User: A tryptophan on a helix of the bacterial protein IacB marks this binding site, alongside a histidine and several acidic residues. The target sequence is: MEAKKTLRVLFCMGINQNFHDAEPVEAKAVWAAFGEMWNGIHALPNITVYGSLDDDQSMVGPSDGWPWTTYLLVDVPNIETVHAACDLFRTTVVGDGPYKLWKYCKVEARVGRELIIQQ

The starting binder is: GLAKLFKRSLKNYAKRAKAFFGDDYGDIIEIIHRVVRMYKAAGYGEGLDSDDDDDDTVDEDNEEDRREYYFILRLNSKLFFAFQRKMIEMNQ

A model of the two together, with the target as the first chain:
């Protein structure tokens, strides 16, 4: 067993067109499911949350990538915890079902380590 | 272009605003007007003036479609967060 090495992870999250197309009742249910998923990430074992960002104010600089809007910076103990966090999008039920959160949202994990810049 | 997709999204957000906020949806409508101005300013305004000839099928392998689609998603996200912020205000 390797020595435990904390992973620094940036979760990038956003909403796709399926959410924007949803009728009002369904959209409200999707938002509630997002909250459940969010709480689920925070409840993962041995996770350390450094902060979150909702970039709804402005964007400065060019971007032509997928339009992520929500970011969560964490430390986790292993890659399995990263998978568990992302799997919450696949397992969190919207309303009475049958659809899950991932139909309406996109998540991407950027997995690395602490940035160290030598002085 | 993808103007029909954008118009459909705007109609949905107007519908959501009326359904949830009743007569108190005016600031959501103002944000809708703002995102329409942003869409026009990005050069996509000619599609808004067209009648029923728009294609709303996105080909993400086409760079022009992908760029416009991602821009529309960004604008729709601004509408959602404005909607969500108003929801929070009403619960206070």
């Amino acid at each position: 067993m390797e020595a435990k090495k904390t992973l620094r992870v940036l979760f990038c999250m956003g909403i796709n067109q399926n959410f924007h197309d949803a009728e009002p009742v369904e959209a409200k249910a999707v938002w509630a499911a997002f909250g459940e998923m969010w709480n689920g990430i925070h409840a993962l074992p041995n996770i350390t949350v450094y902060g979150s960002l909702d970039d709804d104010q402005s964007m400065v600089g060019p971007s032509d990538g997928w339009p992520w809007t929500t970011y969560l910076l964490v430390d986790v103990p292993n890659i399995e915890t990263v998978h568990a966090a992302c799997d919450l999008f696949r397992t969190t039920v919207v309303g009475d079902g049958p659809y899950k959160l991932w139909k309406y949202c996109k998540v991407e994990a950027r997995v690395g380590r602490e940035l160290i810049i030598q002085q | 272009g993808l103007a029909k997709l954008f118009k459909r999204s705007l109609k949905n957000y107007a519908k959501r605003a009326k359904a949830f906020f009743g007569d108190d949806y005016g600031d959501i409508i103002e944000i809708i007007h703002r995102v329409v101005r942003m869409y026009k300013a990005a050069g996509y305004g000619e599609g808004l003036d067209s009648d029923d000839d728009d294609d709303d099928t996105v080909d993400e392998d086409n760079e022009e479609d992908r760029r416009e689609y991602y821009f529309i998603l960004r604008l729709n996200s601004k509408l959602f967060f404005a909607f969500q912020r108003k929801m929070i205000e009403m619960n206070q």

How do they meet?

Model: The binder's first helix runs along the target from Gln17 to Lys28, while its fourth reaches Trp31, the loop around Trp66 and the acidic stretch from Asp54 to Asp56. Every structure and binding outcome here is computed, not measured.

User: Up, down or flat: binding after Arg74Tyr in the binder?

Model: Flat, as predicted. On the fourth helix, Arg74 forms a salt bridge with the target's Asp55 and a hydrogen bond to the Trp68 backbone. Tyrosine gives these up, keeps touching Pro67 and adds Met59, so nonpolar packing may offset the loss. The parent sequence, the best design so far, stays unchanged.

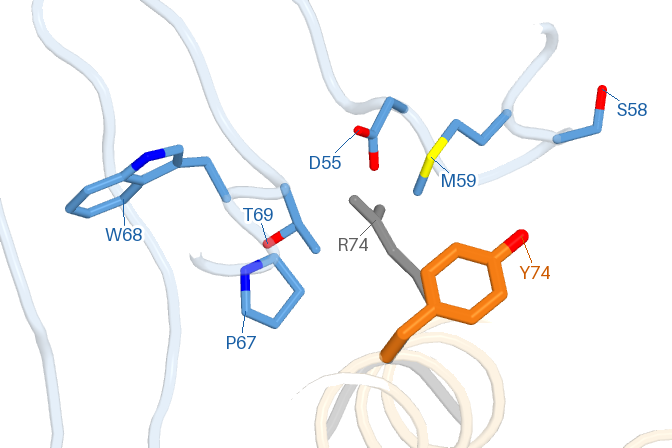
Arg74Tyr, with the old side chain gray, the new one orange, and target residues including Asp55, Met59 and Pro67 blue. In every panel, a dashed line is a polar contact in that particular model; the description keeps to bonds found in a majority of the models.

User: Does Leu73Val give the target a stronger partner than the parent sequence?

Model: No, a far weaker one in the prediction, so it is dropped. Leu73 nestles among the target's Asn16, Gln17, Trp66 and Pro67. The variant cannot be placed reliably, but valine is shorter and branches next to the backbone, so it probably fails to fill that space.

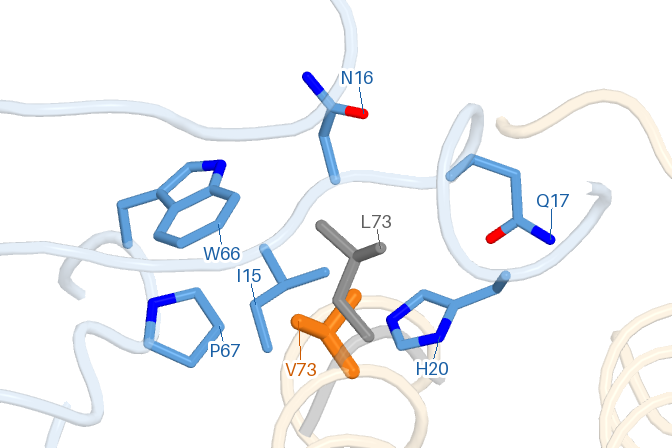
Leu73Val near the target's Asn16, Gln17, Trp66 and Pro67.

User: Will Tyr69Gln with Lys78Leu let the binder engage the target more strongly?

Model: No, less strongly, by prediction, and neither is kept. Tyr69 rests against the target's Gln17, while Lys78 only grazes Asp56 and Gln57. Neither replacement makes a lasting contact. Losing the ring or the positive charge near an aspartate could each be responsible.

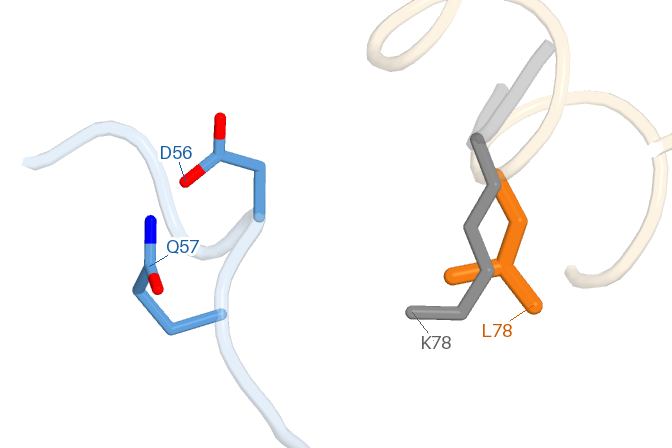
Lys78Leu beside the target's Asp56 and Gln57.

User: Can Tyr70Asp be regarded as beneficial?

Model: No, it is predicted to be detrimental and is discarded. Tyr70 covers the target's loop at Gly65, Trp66 and Pro67. The variant's position is uncertain, but a small, charged aspartate seems a poor substitute for a broad ring on that largely nonpolar surface.

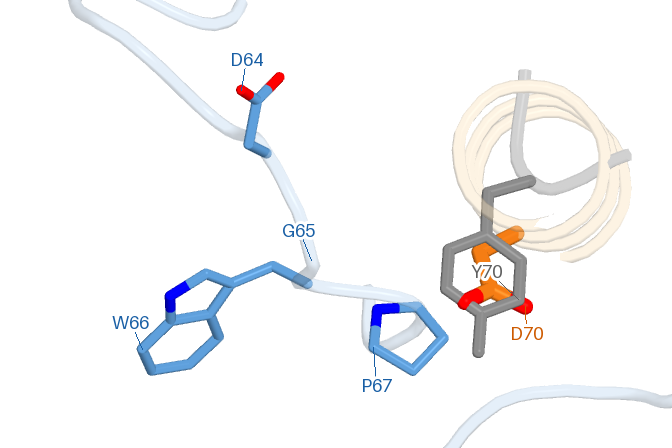
Tyr70Asp by the target's loop from Asp64 to Pro67.

User: Is binding worse or better with Asn12His and Asn76Tyr?

Model: Worse, as modelled, so the parent sequence stands. Asn12, on the first helix, hydrogen-bonds to the target's backbone at His20 and Asp21. Asn76, on the fourth, hydrogen-bonds to Gln17 and touches His20. Bulkier rings might crowd this region, but no dependable arrangement emerges, and neither edit can be singled out.

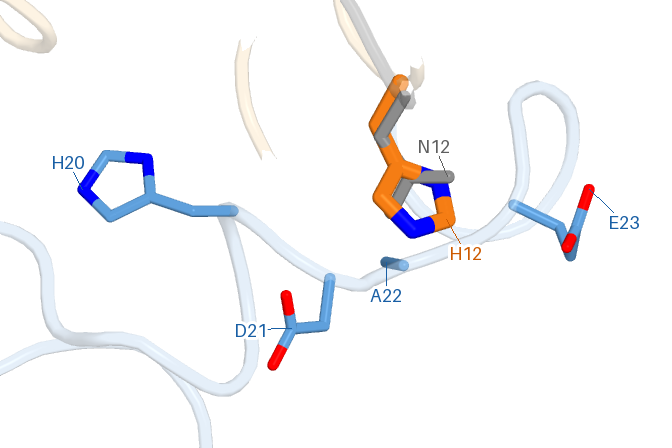
Asn12His near the target's His20, Asp21, Ala22 and Glu23.

User: Up, down or flat after Tyr70Leu with Arg85His?

Model: Predicted binding is down, and both are dropped. The edits remove the ring over the target's Trp66 loop and the arginine that pairs with Asp56. The new contacts are unresolved. Leucine offers less flat surface, and histidine is shorter than arginine and mostly neutral, so either could contribute.

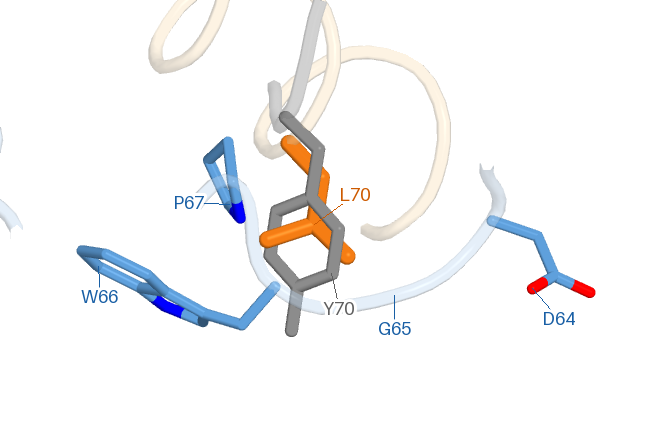
Tyr70Leu next to the target's Gly65, Trp66 and Pro67.

User: Does Asn12Asp make a stronger partner?

Model: No, a much weaker one is predicted, and Asn12 stays. Its amide can donate hydrogen bonds to the target's backbone, whereas aspartate cannot and brings negative charge near Asp21. That is a plausible cause, though the variant has no trustworthy pose.

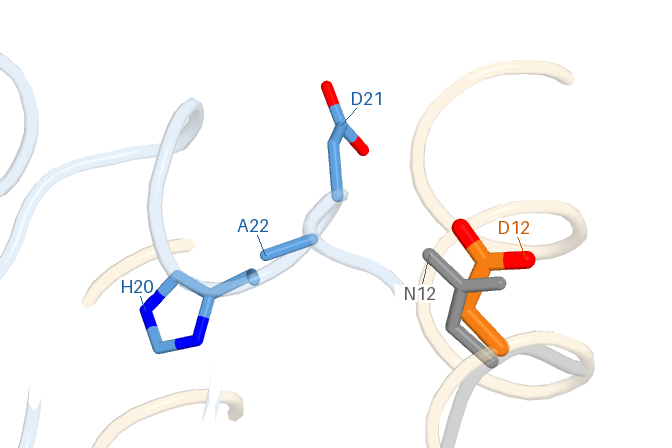
Asn12Asp, laid onto the earlier design's pose, with the target's His20, Asp21 and Ala22.

User: Will Tyr69Ile with Leu73Ile strengthen engagement?

Model: No, predicted engagement falls steeply, so neither is retained. Both original residues touch the target's Gln17, and the variant has no settled placement. Isoleucine branches near the backbone as valine does, hinting that position 73 needs leucine's shape, but the loss of Tyr69 may also count.

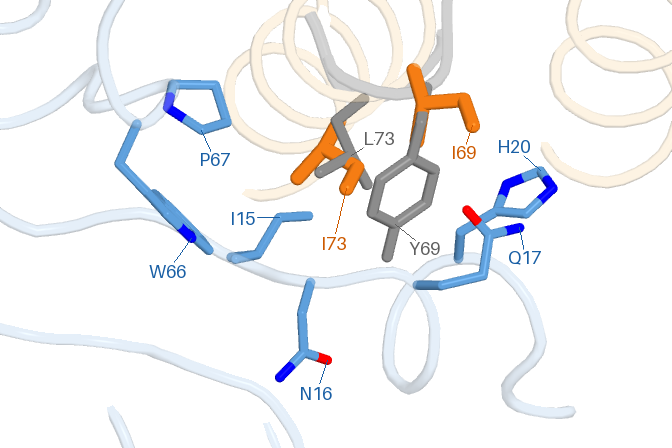
Leu73Ile and Tyr69Ile near the target's Asn16, Gln17, Trp66 and Pro67.

User: Is Asn76Met beneficial?

Model: Yes, it is predicted to be, and it enters the parent sequence. Methionine gives up the hydrogen bond to the target's Gln17 but still lies against His20. The binder's Tyr13 gains packing with Phe19 and Trp31, and Arg16 with Phe19, while Phe81 leaves Asp56 and Thr69. A flexible, nonpolar side chain may let the first helix settle more closely.

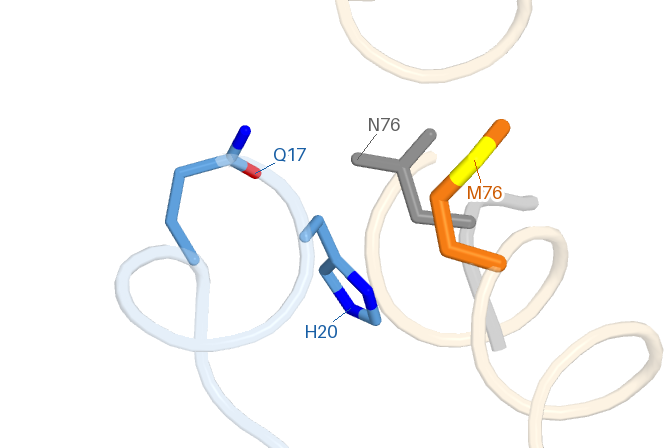
Asn76Met with the target's Gln17 and His20.

User: Is binding worse or better with Arg16Ile and Phe83Ile?

Model: Neither; the prediction is about unchanged, and they are not adopted. Arg16 hydrogen-bonds to the target's backbone at Phe19, His20 and Ala22. Isoleucine loses those bonds but keeps packing on Pro24, Ala27 and Trp31. Ile83 touches Trp31 as Phe83 does. The retained packing, with a new bond from the binder's Asn12 to the Ala22 backbone, may compensate.

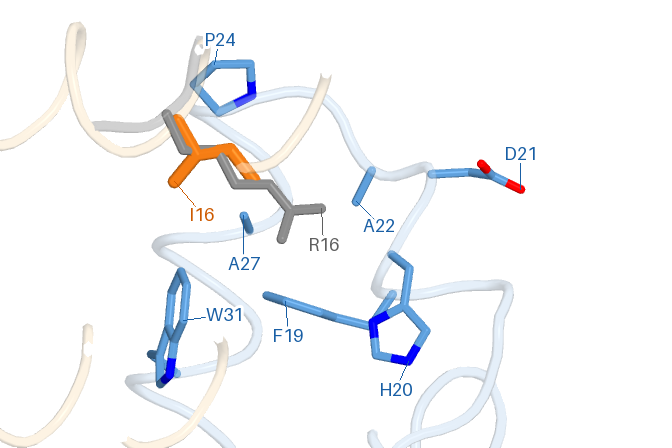
Arg16Ile among the target's Phe19, His20, Ala22, Pro24, Ala27 and Trp31.

User: Up, down or flat after Val35Leu with Phe81His?

Model: Up, by prediction, and both join the parent sequence. Position 35, on the second helix, has no persistent target contact either way. Phe81 touches the target's Phe34, Asp54 and Thr70, whereas His81 sits against Asp54, Asp56 and Thr69 and hydrogen-bonds to Thr69. A polar ring seems suited to that acidic patch, though this variant cannot divide the credit.

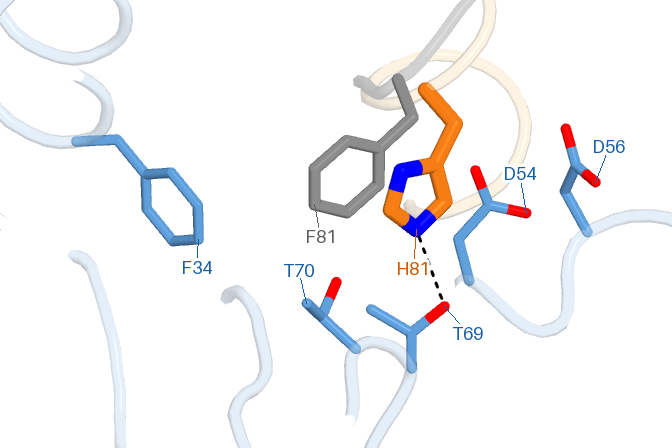
Phe81His with the target's Phe34, Asp54, Asp56, Thr69 and Thr70.

User: Do Arg67Thr and Phe83Leu give the target a stronger partner?

Model: No, a weaker one, as computed, so both are rejected. Thr67 loses arginine's salt bridge to the target's Asp64, and Leu83 no longer holds contact with Trp31. With anchors gone toward both ends of the fourth helix, either edit could explain the decline.

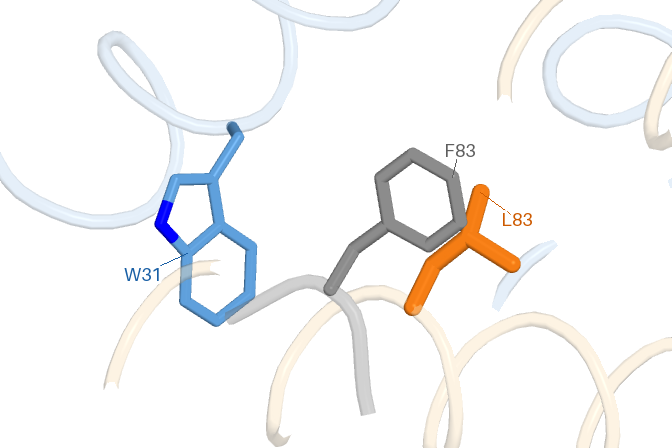
Phe83Leu beside the target's Trp31.

User: Will His81Phe alone let the binder engage more strongly?

Model: No, less strongly in the prediction, so His81 remains. Phenylalanine reaches the target's Phe34 and Thr70 but loses the Asp56 contact and the hydrogen bond to Thr69. Since Leu35 is still present, this isolates a benefit from histidine, probably through its polar ring.

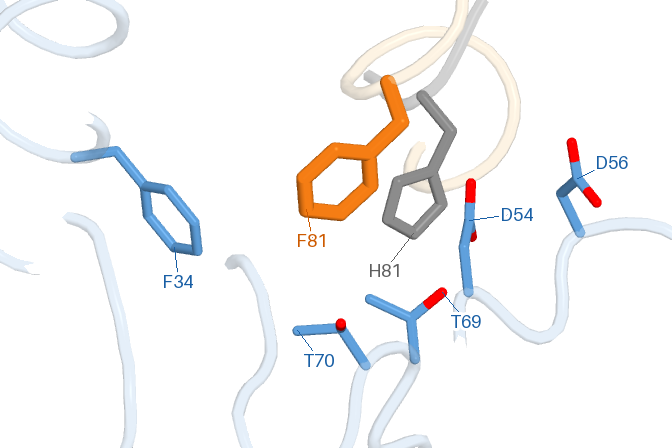
His81Phe among the target's Phe34, Asp54, Asp56, Thr69 and Thr70.

User: Can Arg16Ile with His81Leu be considered beneficial?

Model: No, the pair is predicted to be severely detrimental and is set aside. Ile16 again forfeits the bonds to the target's backbone, now touching only Pro24 and Ala27. Leu81 puts a nonpolar group against Asp54, Asp55 and Asp56, with no bond to Thr69. Arg16Ile is tolerated alongside Phe83Ile, so suspicion leans toward Leu81, although the losses may compound.

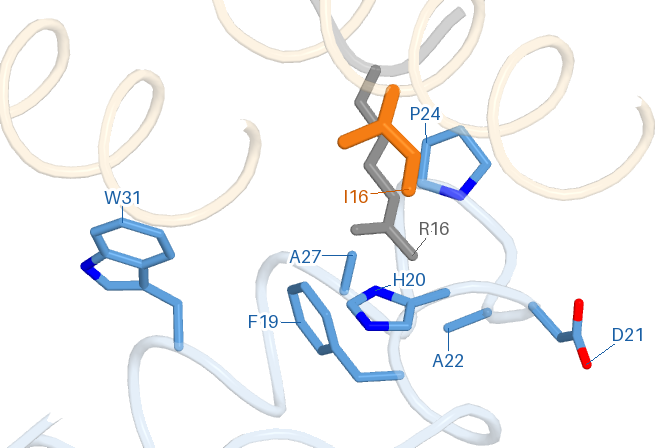
Arg16Ile near the target's Phe19, His20, Pro24 and Ala27.

User: Is binding worse or better with Met76Asn and His81Phe?

Model: Far worse, as modelled, and neither is kept. Phe81 again lacks the bond to the target's Thr69. Asn76 touches His20 without regaining its bond to Gln17, while the binder's Arg16 loses packing on His20, and Ala19 on Pro24. The drop exceeds that of His81Phe alone, supporting a separate contribution from Met76.

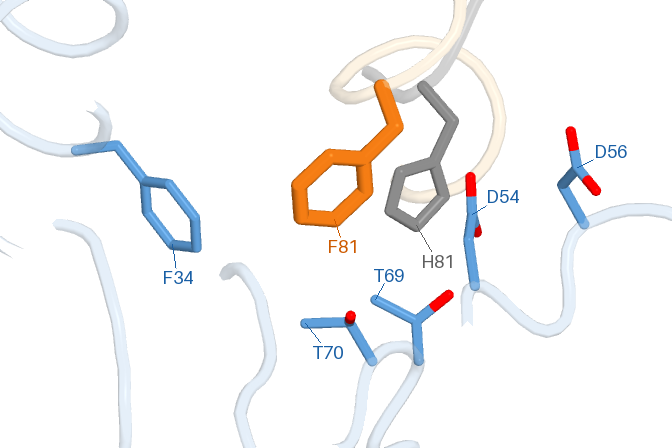
His81Phe with the target's Phe34, Asp54, Asp56 and Thr69.

User: Up, down or flat after Phe83Leu alone?

Model: Down, by prediction, so Phe83 stays. Leucine loses touch with the target's Trp31, as does the binder's Phe20, and Ser77 and Lys78 lose their links to Thr69 and Asp56. New hydrogen bonds from the binder's Asn12 and His81 apparently do not compensate. Ile83 keeps the Trp31 contact in its paired variant, so meeting the tryptophan may matter more than being aromatic.

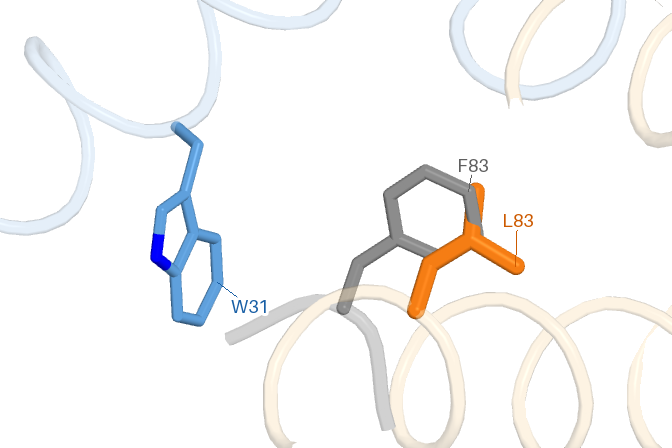
Phe83Leu and the target's Trp31.

User: Which design comes out best overall?

Model: The one carrying Val35Leu, Asn76Met and Phe81His, with a confidently modelled interface and far better predicted binding than the start: GLAKLFKRSLKNYAKRAKAFFGDDYGDIIEIIHRLVRMYKAAGYGEGLDSDDDDDDTVDEDNEEDRREYYFILRLMSKLFHAFQRKMIEMNQ

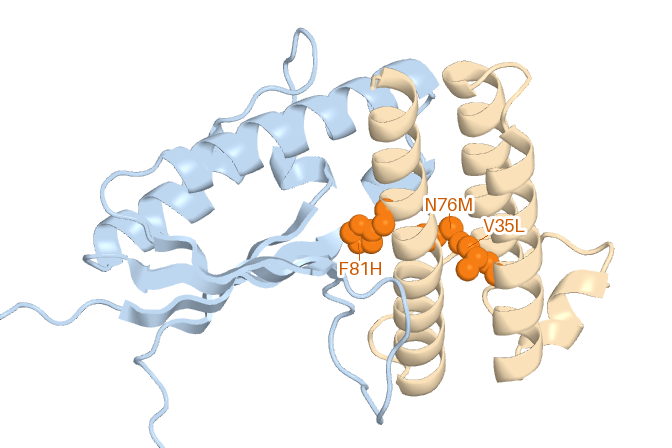
The whole final complex, with the target pale blue, the binder pale orange and side chains that differ from the start as orange spheres.

User: What does this target want from a binder?

Model: On the fourth helix, the predictions favor leucine at 73 between the target's Gln17 and Trp66, tyrosine at 70 over the neighboring loop, and methionine at 76 against His20. They favor histidine at 81, bonding to Thr69 beside the aspartates, and a side chain at 83 that reaches Trp31, as phenylalanine does. On the first helix, they favor asparagine at 12 for bonding to the target's backbone.

The binder's Arg74 appears replaceable by tyrosine. Evidence on its Arg16, Leu35, Arg67, Tyr69, Lys78 and Arg85 comes only from paired edits, so their individual worth is uncertain. The predictions argue against aspartate at 12 or 70, branching near the backbone at 73, a purely nonpolar side chain at 81, and leucine at 83.